Scientist: The target is a DUF58 domain-containing protein from Pseudomonadota.

Target sequence: MPEHATNPVISVGPRGANVTAEGLIACRFASRFVDVTGQTRALANLAGMRRAKQRGRGVEFDEVRAYAAGDDVRAIDWRVTARSGTPHTKLFHEDREQPILVAVDLRAPMKFGSKRCFKSVMAAHLGAVALWSGLQAGERIGGAVLGDSQLRDTRPKRSQHAVLSMIGDLVSEGGASADGGQSTLTMADLLQHMERIARPGTRLFLISDFHDLLVADHLGPLRRLARKTQVVAISVADRLETALPEAGFYAVTDGLNRAQLDTSFAEARETYINDFQQQQEQLSRQLRELRIPLLPILTEQDPLKQLLTVFPAR

Starting minibinder: MSIYDLYLKEFPKNLKKSAEFIKNDDDFSEEEKQEIKQMFIQDVLDVAEWFGQEKMDEDLLKLIEEIF

Predicted structure:
């Protein structure tokens, strides 16, 4: 049962531990309000290509500010469109063709969540919105799904069949891990594959928690990919990873195992917070050095609203 | 059921929900609703073309007109 009124234009939002085809298909109509081909100031700011601020009203907290509390997603889209004065359509331009590839990490570490959905379910929904949006913008779309033991791809095509092929792969890899959570594939495997299939100028969405990216052997393929393509990184985290809750005992799961986390001890709490924060800071720094925009998303957020902060409709 | 069959089964339901939501929303102007209506019409035509479902597009186009 949907937690709530799903996002008004998406009838089934990300929920639960398993990726469903119905949920990803439902992203189709809402994705018209996202333009993943856009070159926006917000995207450039995330990449560190411009001075981000100006001040204390800050870009680094923008997912909250860009979304004034209580705003409806569709209303935001249409107010922006009306103000720009050009709701022109479309779009068919062979002249500006830019393939869109979406690479989604659905390995075991992504199968974790504390409230509404697993990181894997959020990542799949983000991927689906990007795929539907790219298709509706008239681009060839495709990508890859990284599982624990399989990497599956769809060559870019201007076709609803390509989106549905990707959705099938997301559903196949979006359930419980079969091998007790052990993965034989790494981020480098995904990046090397994308390097082989992405043509120069491709826009590539990488959707992951990036838990193994900062190992030295994995950054080389990313650097090469960043020189060839326009990479956009979307990191997915859960609230429990970003801050310890109040002191107490908490049940946590990775989709296969359950454990109890005791947050009552000050030293354990401080160590936990420091380790995650250091990893996130290092990730942000490395991606900024490569001019790769990083959009951090929490599993409790709405994937459409988050993509709109960077990719509003034209 | 294949993913393609599921898509075709879900498409009318998802279209109806989205169209009814837009129609009943007070924040959109009538001009904005008509632009969104045309987008839904194009979506129906695109699906019918890609999947050879000409009968489906007649029923869904009538549904869009009834909602809006």
């Amino acid at each position: 049962m949907p937690e709530h009124a799903t996002n008004p234009v998406i009838s089934v939002g990300p929920r639960g531990a398993n990726v469903t085809a119905e949920g990803l298909i439902a992203c189709r109509f809402a994705s018209r309000f996202v333009d993943v081909t856009g070159q926006t100031r917000a995207l450039a700011n995330l990449a560190g290509m411009r001075r981000a601020k100006q001040r204390g009203r800050g870009v680094e907290f923008d997912e909250v500010r860009a979304y004034a509390a209580g705003d409806d997603v569709r209303a935001i889209d249409w107010r922006v469109t009306a103000r720009s004065g050009t709701p022109h359509t479309k779009l068919f331009h062979e002249d500006r063709e830019q393939p869109i590839l979406v690479a989604v990490d659905l390995r075991a570490p992504m199968k974790f969540g504390s409230k509404r959905c697993f990181k894997s379910v959020m990542a799949a929904h983000l991927g689906a919105v990007a795929l539907w949006s790219g298709l509706q913008a008239g681009e060839r779309i495709g990508g890859a799904v990284l599982g624990d033991s399989q990497l599956r791809d769809t060559r870019p095509k201007r076709s609803q069949h390509a989106v549905l092929s990707m959705i099938g792969d997301l559903v196949s890899e979006g359930g419980a891990s079969a091998d007790g959570g052990q993965s034989t594939l790494t981020m480098a495997d995904l990046l090397q594959h994308m390097e082989r299939i992405a043509r120069p100028g491709t826009r590539l969405f990488l959707i992951s928690d990036f838990h193994d990216l900062l190992v030295a052997d994995h950054l080389g393929p990313l650097r090469r990919l960043a020189r060839k393509t326009q990479v956009v990184a979307i990191s997915v985290a859960d609230r429990l990873e970003t801050a310890l809750p109040e002191a107490g005992f908490y049940a946590v799961t990775d989709g296969l195992n359950r454990a109890q986390l005791d947050t009552s001890f000050a030293e354990a709490r401080e160590t936990y917070i420091n380790d995650f924060q250091q990893q996130q800071e290092q990730l942000s720094r490395q991606l900024r050095e490569l001019r790769i925009p990083l959009l951090p998303i929490l599993t409790e957020q709405d994937p459409l609203k988050q993509l709109l902060t960077v990719f509003p409709a034209r | 059921m294949s993913i393609y069959d599921l898509y075709l089964k879900e498409f009318p339901k998802n279209l109806k929900k989205s169209a009814e939501f837009i129609k009943n929303d007070d924040d959109f102007s009538e001009e904005e609703k008509q632009e969104i209506k045309q987008m839904f019409i194009q979506d129906v035509l695109d699906v019918a073309e890609w999947f050879g479902q000409e009968k489906m597009d007649e029923d869904l186009l009538k549904l869009i007109e009834e909602i809006f």

Colleague: All structures and binding effects here are computed rather than measured, so they may be mistaken.

Scientist: What happens to binding if we go with S18->Y in the binder?

Colleague: It is predicted to weaken. The small serine rests against target F29, whereas the tyrosine variant has no reliable placement. The ring may be too bulky here. The starting design remains the running best.

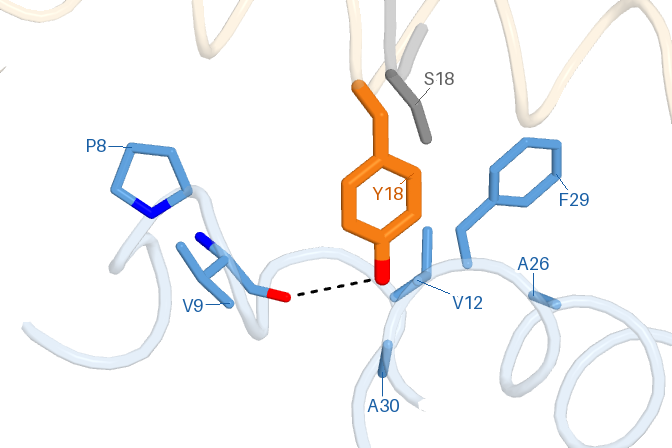
S18->Y near target A26, F29 and A30, with the old side chain gray, the new one orange and target residues blue. The close-ups each come from a single predicted structure, whose polar contacts are dashed; some don't hold up in repeat predictions, and the text doesn't count them.

Scientist: Does I3->Y help or hurt?

Colleague: It hurts predicted binding. Binder I3, early in the first helix, sits against target L164. With tyrosine the binding position becomes uncertain, perhaps because a compact hydrocarbon fits that leucine better.

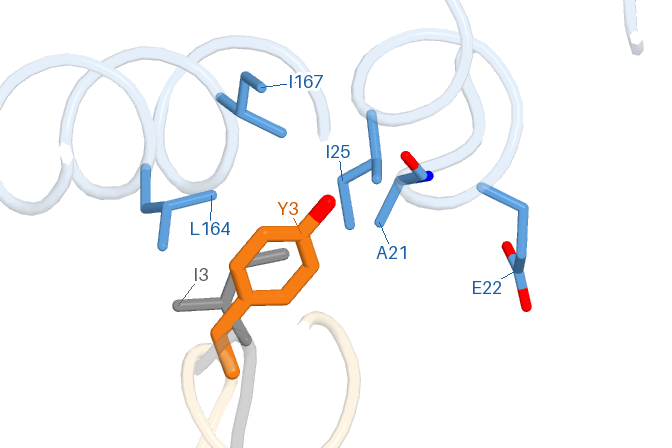
I3->Y overlaid on the earlier pose, near target I25, L164 and I167.

Scientist: How does M39->Q affect the thermodynamic favourability of binding?

Colleague: It goes up greatly in the prediction, making this the running best. Methionine in the binder's second helix simply touches target R32; glutamine hydrogen-bonds to it, and its amide probably suits that charged neighbour better. Binder D27 also gains contact with target R79, and binder F51 with target L164.

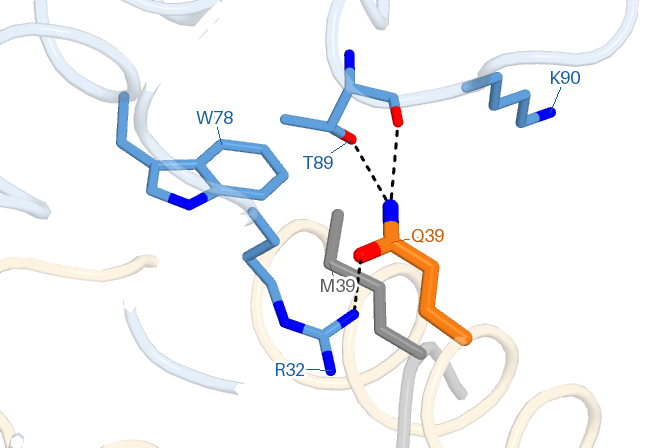
M39->Q with target R32, W78, T89 and K90.

Scientist: Up, down or flat: how does adding I36->Q affect binding?

Colleague: Flat, as modelled, so we keep isoleucine, which has no consistent target contact here. Glutamine reaches target F33, and small contacts appear elsewhere, but binder F51 loses target L164. The gains and losses may cancel.

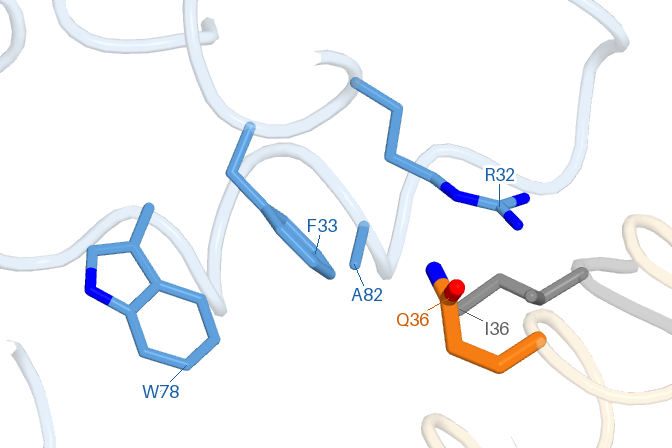
I36->Q with target R32, F33, W78 and A82.

Scientist: What happens if we go with Y7->F?

Colleague: Predicted binding gets much weaker. Binder Y7 nestles among target I25, R28, W132, Q160 and L164, hydrogen-bonding to R28 and Q160. Phenylalanine keeps the ring but lacks the hydroxyl, and no dependable pose emerges, suggesting that those bonds anchor the first helix.

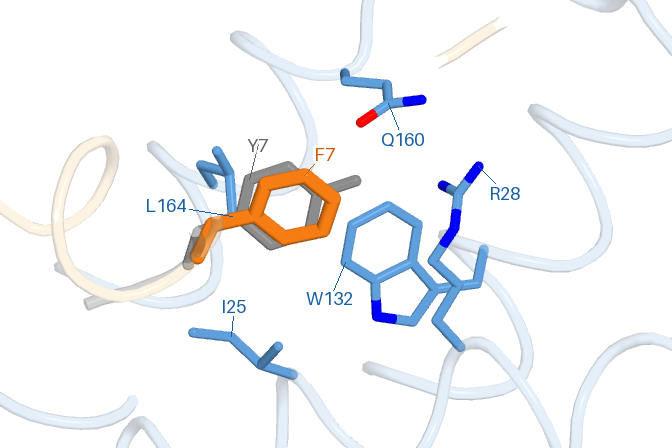
Y7->F among target I25, R28, W132, Q160 and L164.

Scientist: Does F11->S help or hurt?

Colleague: It is predicted to hurt badly. Binder F11 lies against target R28 and F29. Serine is probably too small to cover that surface, and the variant cannot be placed with confidence.

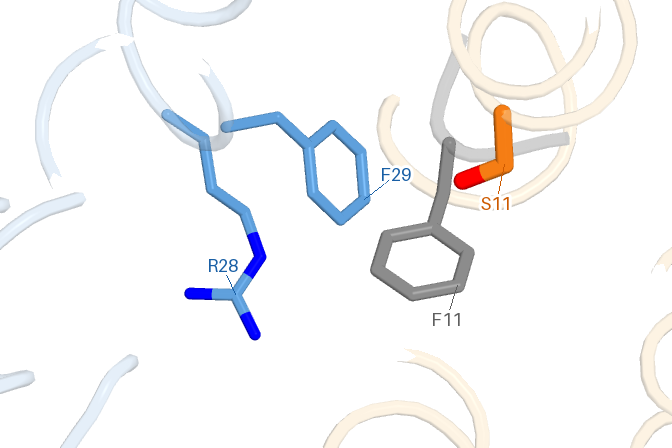
F11->S overlaid on the earlier pose, beside target R28 and F29.

Scientist: How is the favourability of binding affected by L6->S?

Colleague: The computed favourability drops sharply. Binder L6 fits against target A21, E22 and I25. With serine the arrangement is uncertain, plausibly because the hydrophobic contact with that target helix is lost.

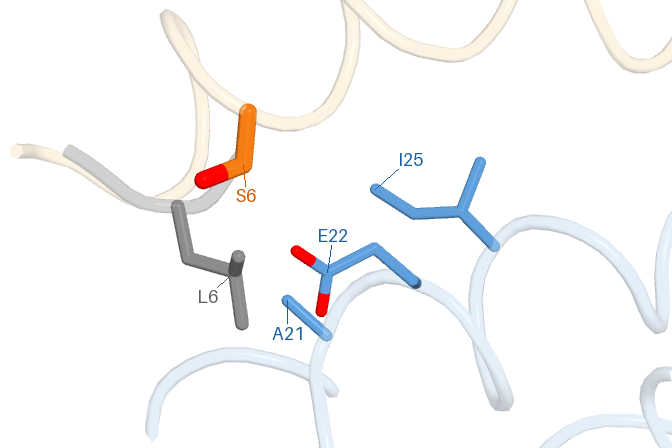
L6->S beside target A21, E22 and I25.

Scientist: Up, down or flat for binding with F11->K?

Colleague: Far down, by prediction. The binder adopts a different pose, where lysine forms a salt bridge with target E22 in place of the ring's contacts with target R28 and F29. A new charge pair apparently cannot make up for the aromatic packing.

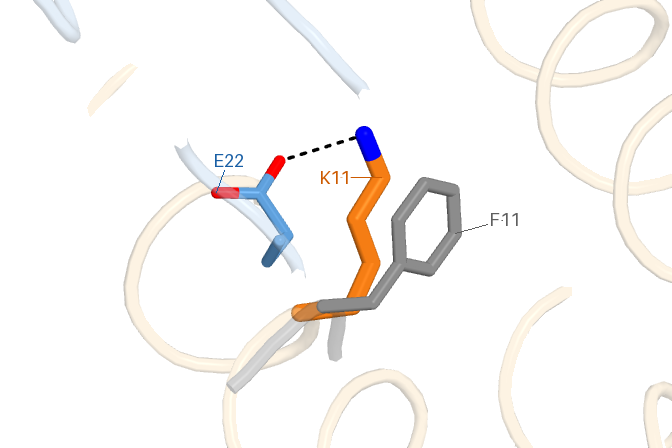
F11->K and target E22, with the old binder overlaid on the new pose.

Scientist: What happens to binding with N14->D?

Colleague: It is expected to become much weaker. Binder N14 hydrogen-bonds to target S11 and touches target A26 and F29; the aspartate variant has no trustworthy pose. Aspartate is similar in size, so the likely trouble is its charge or the loss of a hydrogen-bond donor.

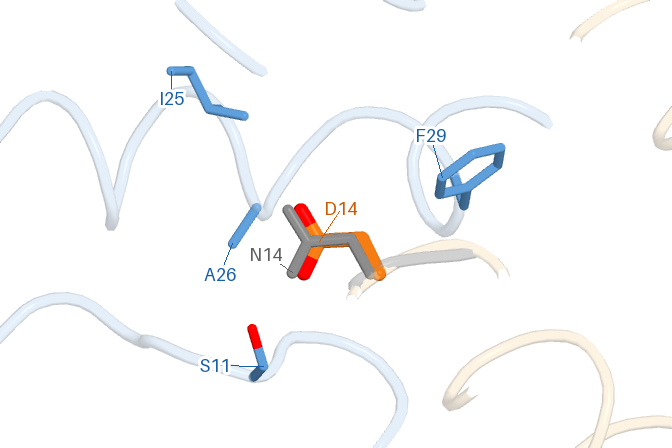
N14->D overlaid on the earlier pose, near target S11, A26 and F29.

Scientist: Does F21->G help or hurt?

Colleague: It helps predicted binding and joins M39->Q in the running best. Binder F21 touches target N7, P8, V9 and R74, while glycine makes no lasting contact. Binder I36 gains target F33, but binder D27 and F51 lose target R79 and L164, respectively. Removing the ring may let the binder settle better, though the contacts alone don't explain the gain.

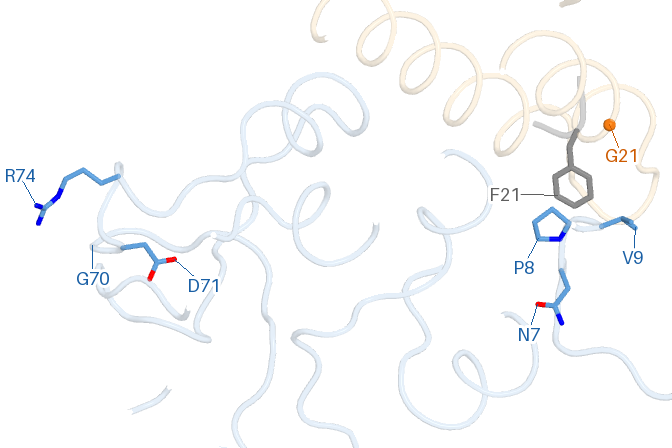
F21->G near target N7, P8, V9 and R74.

Scientist: How does L15->Y change the favourability of binding?

Colleague: It falls steeply in the prediction. L15 is among the binder residues surrounding target F29. Tyrosine leaves the pose in doubt, possibly because its larger, more polar side chain crowds that cluster.

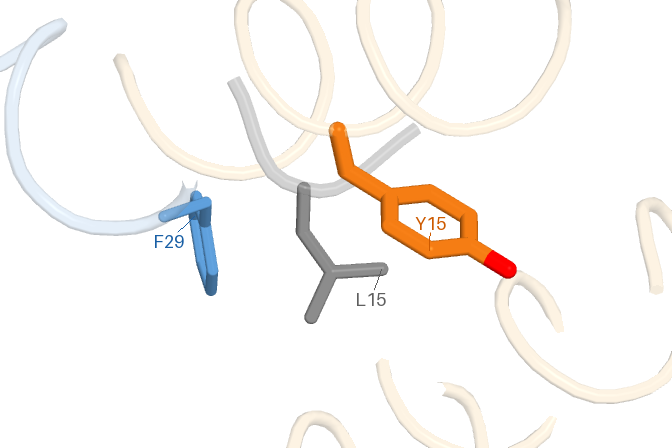
L15->Y overlaid on the earlier pose, beside target F29.

Scientist: Is binding up, down or flat with D27->K?

Colleague: Flat, as computed, so aspartate stays. This binder loop residue only grazes target E3 and T6, and lysine merely brushes target H4, which may explain why reversing the charge matters little. A new salt bridge from binder E35 to target R314 brings no clear benefit.

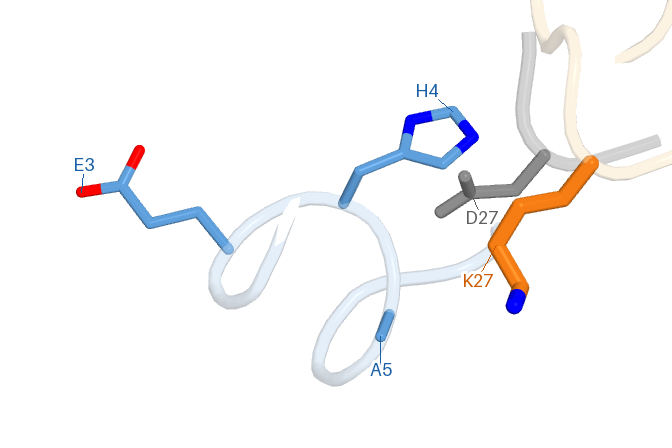
D27->K near target E3, H4 and A5.

Scientist: What happens if we go with F28->L?

Colleague: Modelled binding gets weaker. Phenylalanine reaches from the binder's loop to target F33, and leucine doesn't hold that contact. Being hydrophobic seems insufficient here.

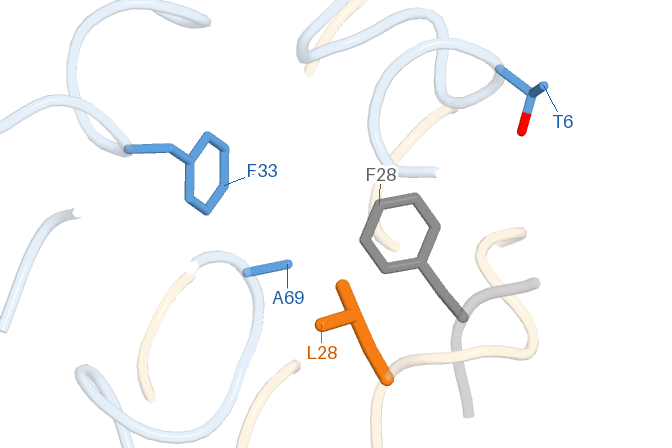
F28->L with target T6, F33 and A69.

Scientist: Does L6->N help or hurt?

Colleague: It hurts predicted binding severely. Leucine's fit against target A21, E22 and I25 gives way to an uncertain placement. Asparagine is nearer leucine's size than serine is, so the two trials together suggest a need for nonpolar surface.

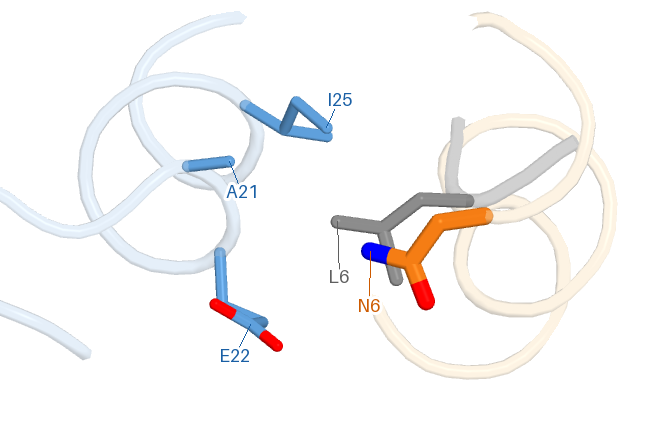
L6->N overlaid on the earlier pose, beside target A21, E22 and I25.

Scientist: How does F28->M affect the favourability of binding?

Colleague: It is predicted to go down. Methionine is long and flexible, yet like leucine it loses the contact with target F33. That points to a preference for an aromatic ring.

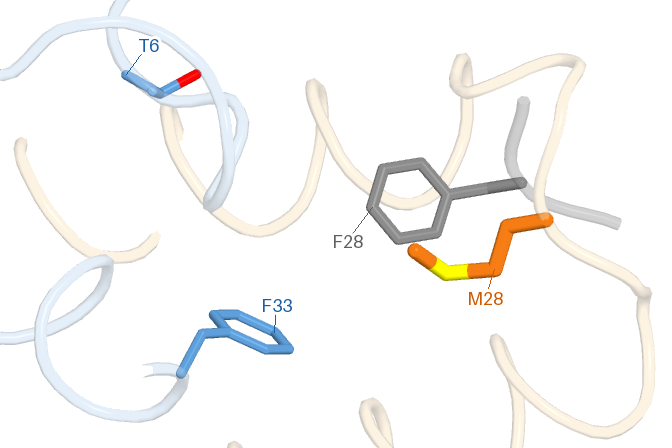
F28->M with target T6 and F33.

Scientist: Up, down or flat: what does W50->E do to binding?

Colleague: Far up, in the prediction, so this mutation enters the running best. Tryptophan in the binder's second helix touches only target S159. Glutamate contacts target S159, Q160 and H161, hydrogen-bonding to both backbone and side chains of the latter two. Binder D46 also gains a backbone hydrogen bond with target Q160. The carboxylate probably suits the exposed donors where this target helix begins.

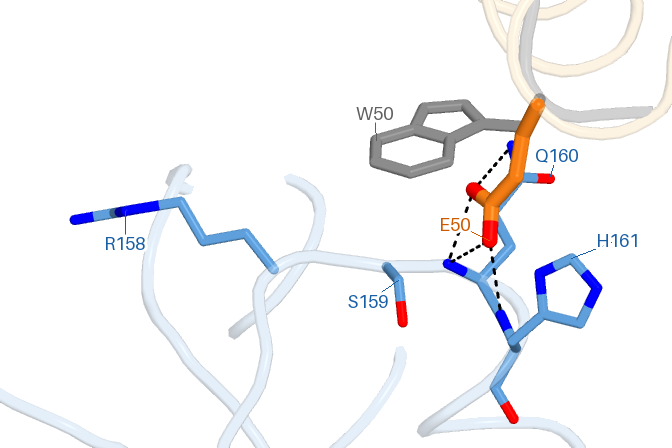
W50->E beside target R158, S159, Q160 and H161.

Scientist: What happens to binding if we go with D43->N?

Colleague: It is predicted to get much weaker. Binder D43 forms salt bridges with target R28 and R32. Neutral asparagine still touches target F29, but both bridges vanish, the pose shifts, and binder I22 loses target F33. The negative charge appears to hold the second helix in position, and aspartate stays.

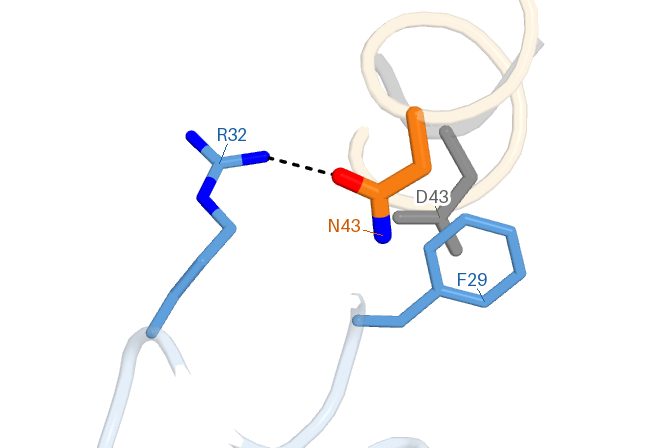
D43->N near target F29 and R32, with the old binder overlaid on the new pose.

Scientist: Which design comes out best overall?

Colleague: The one carrying F21->G/M39->Q/W50->E. It is predicted to bind far better than the start, with a confidently modelled interface.

Its sequence: MSIYDLYLKEFPKNLKKSAEGIKNDDDFSEEEKQEIKQQFIQDVLDVAEEFGQEKMDEDLLKLIEEIF

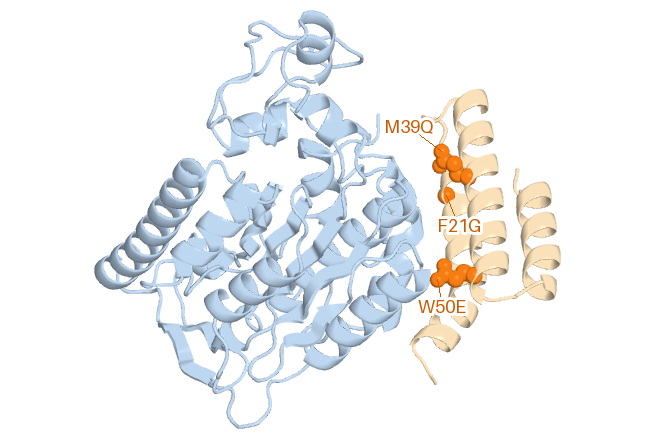
The whole final complex, with the target pale blue, the binder pale orange and side chains that differ from the start as orange spheres.

Scientist: So what does this target want from a binder?

Colleague: Along the binder's first helix, the predictions favor well-fitted nonpolar side chains: I3 against target L164, L6 against target A21 and I25, and F11 and L15 against target F29. They also favor tyrosine at binder position 7, hydrogen-bonding to target R28 and Q160, and a neutral amide at binder position 14. In the binder's loop, aromatic F28 suits target F33.

On the second helix, they favor matched polar groups: Q39 for target R32, negatively charged D43 for target R28 and R32, and E50 for target Q160 and H161.

They argue against tyrosine at binder positions 3, 15 and 18, polar replacements at 6 and 11, aspartate at 14, and removing Y7's hydroxyl, F28's ring or D43's charge. Binder positions 27 and 36 tolerate the mutations tried, and at 21 the predictions favor glycine over phenylalanine, even though the ring touches more of the target.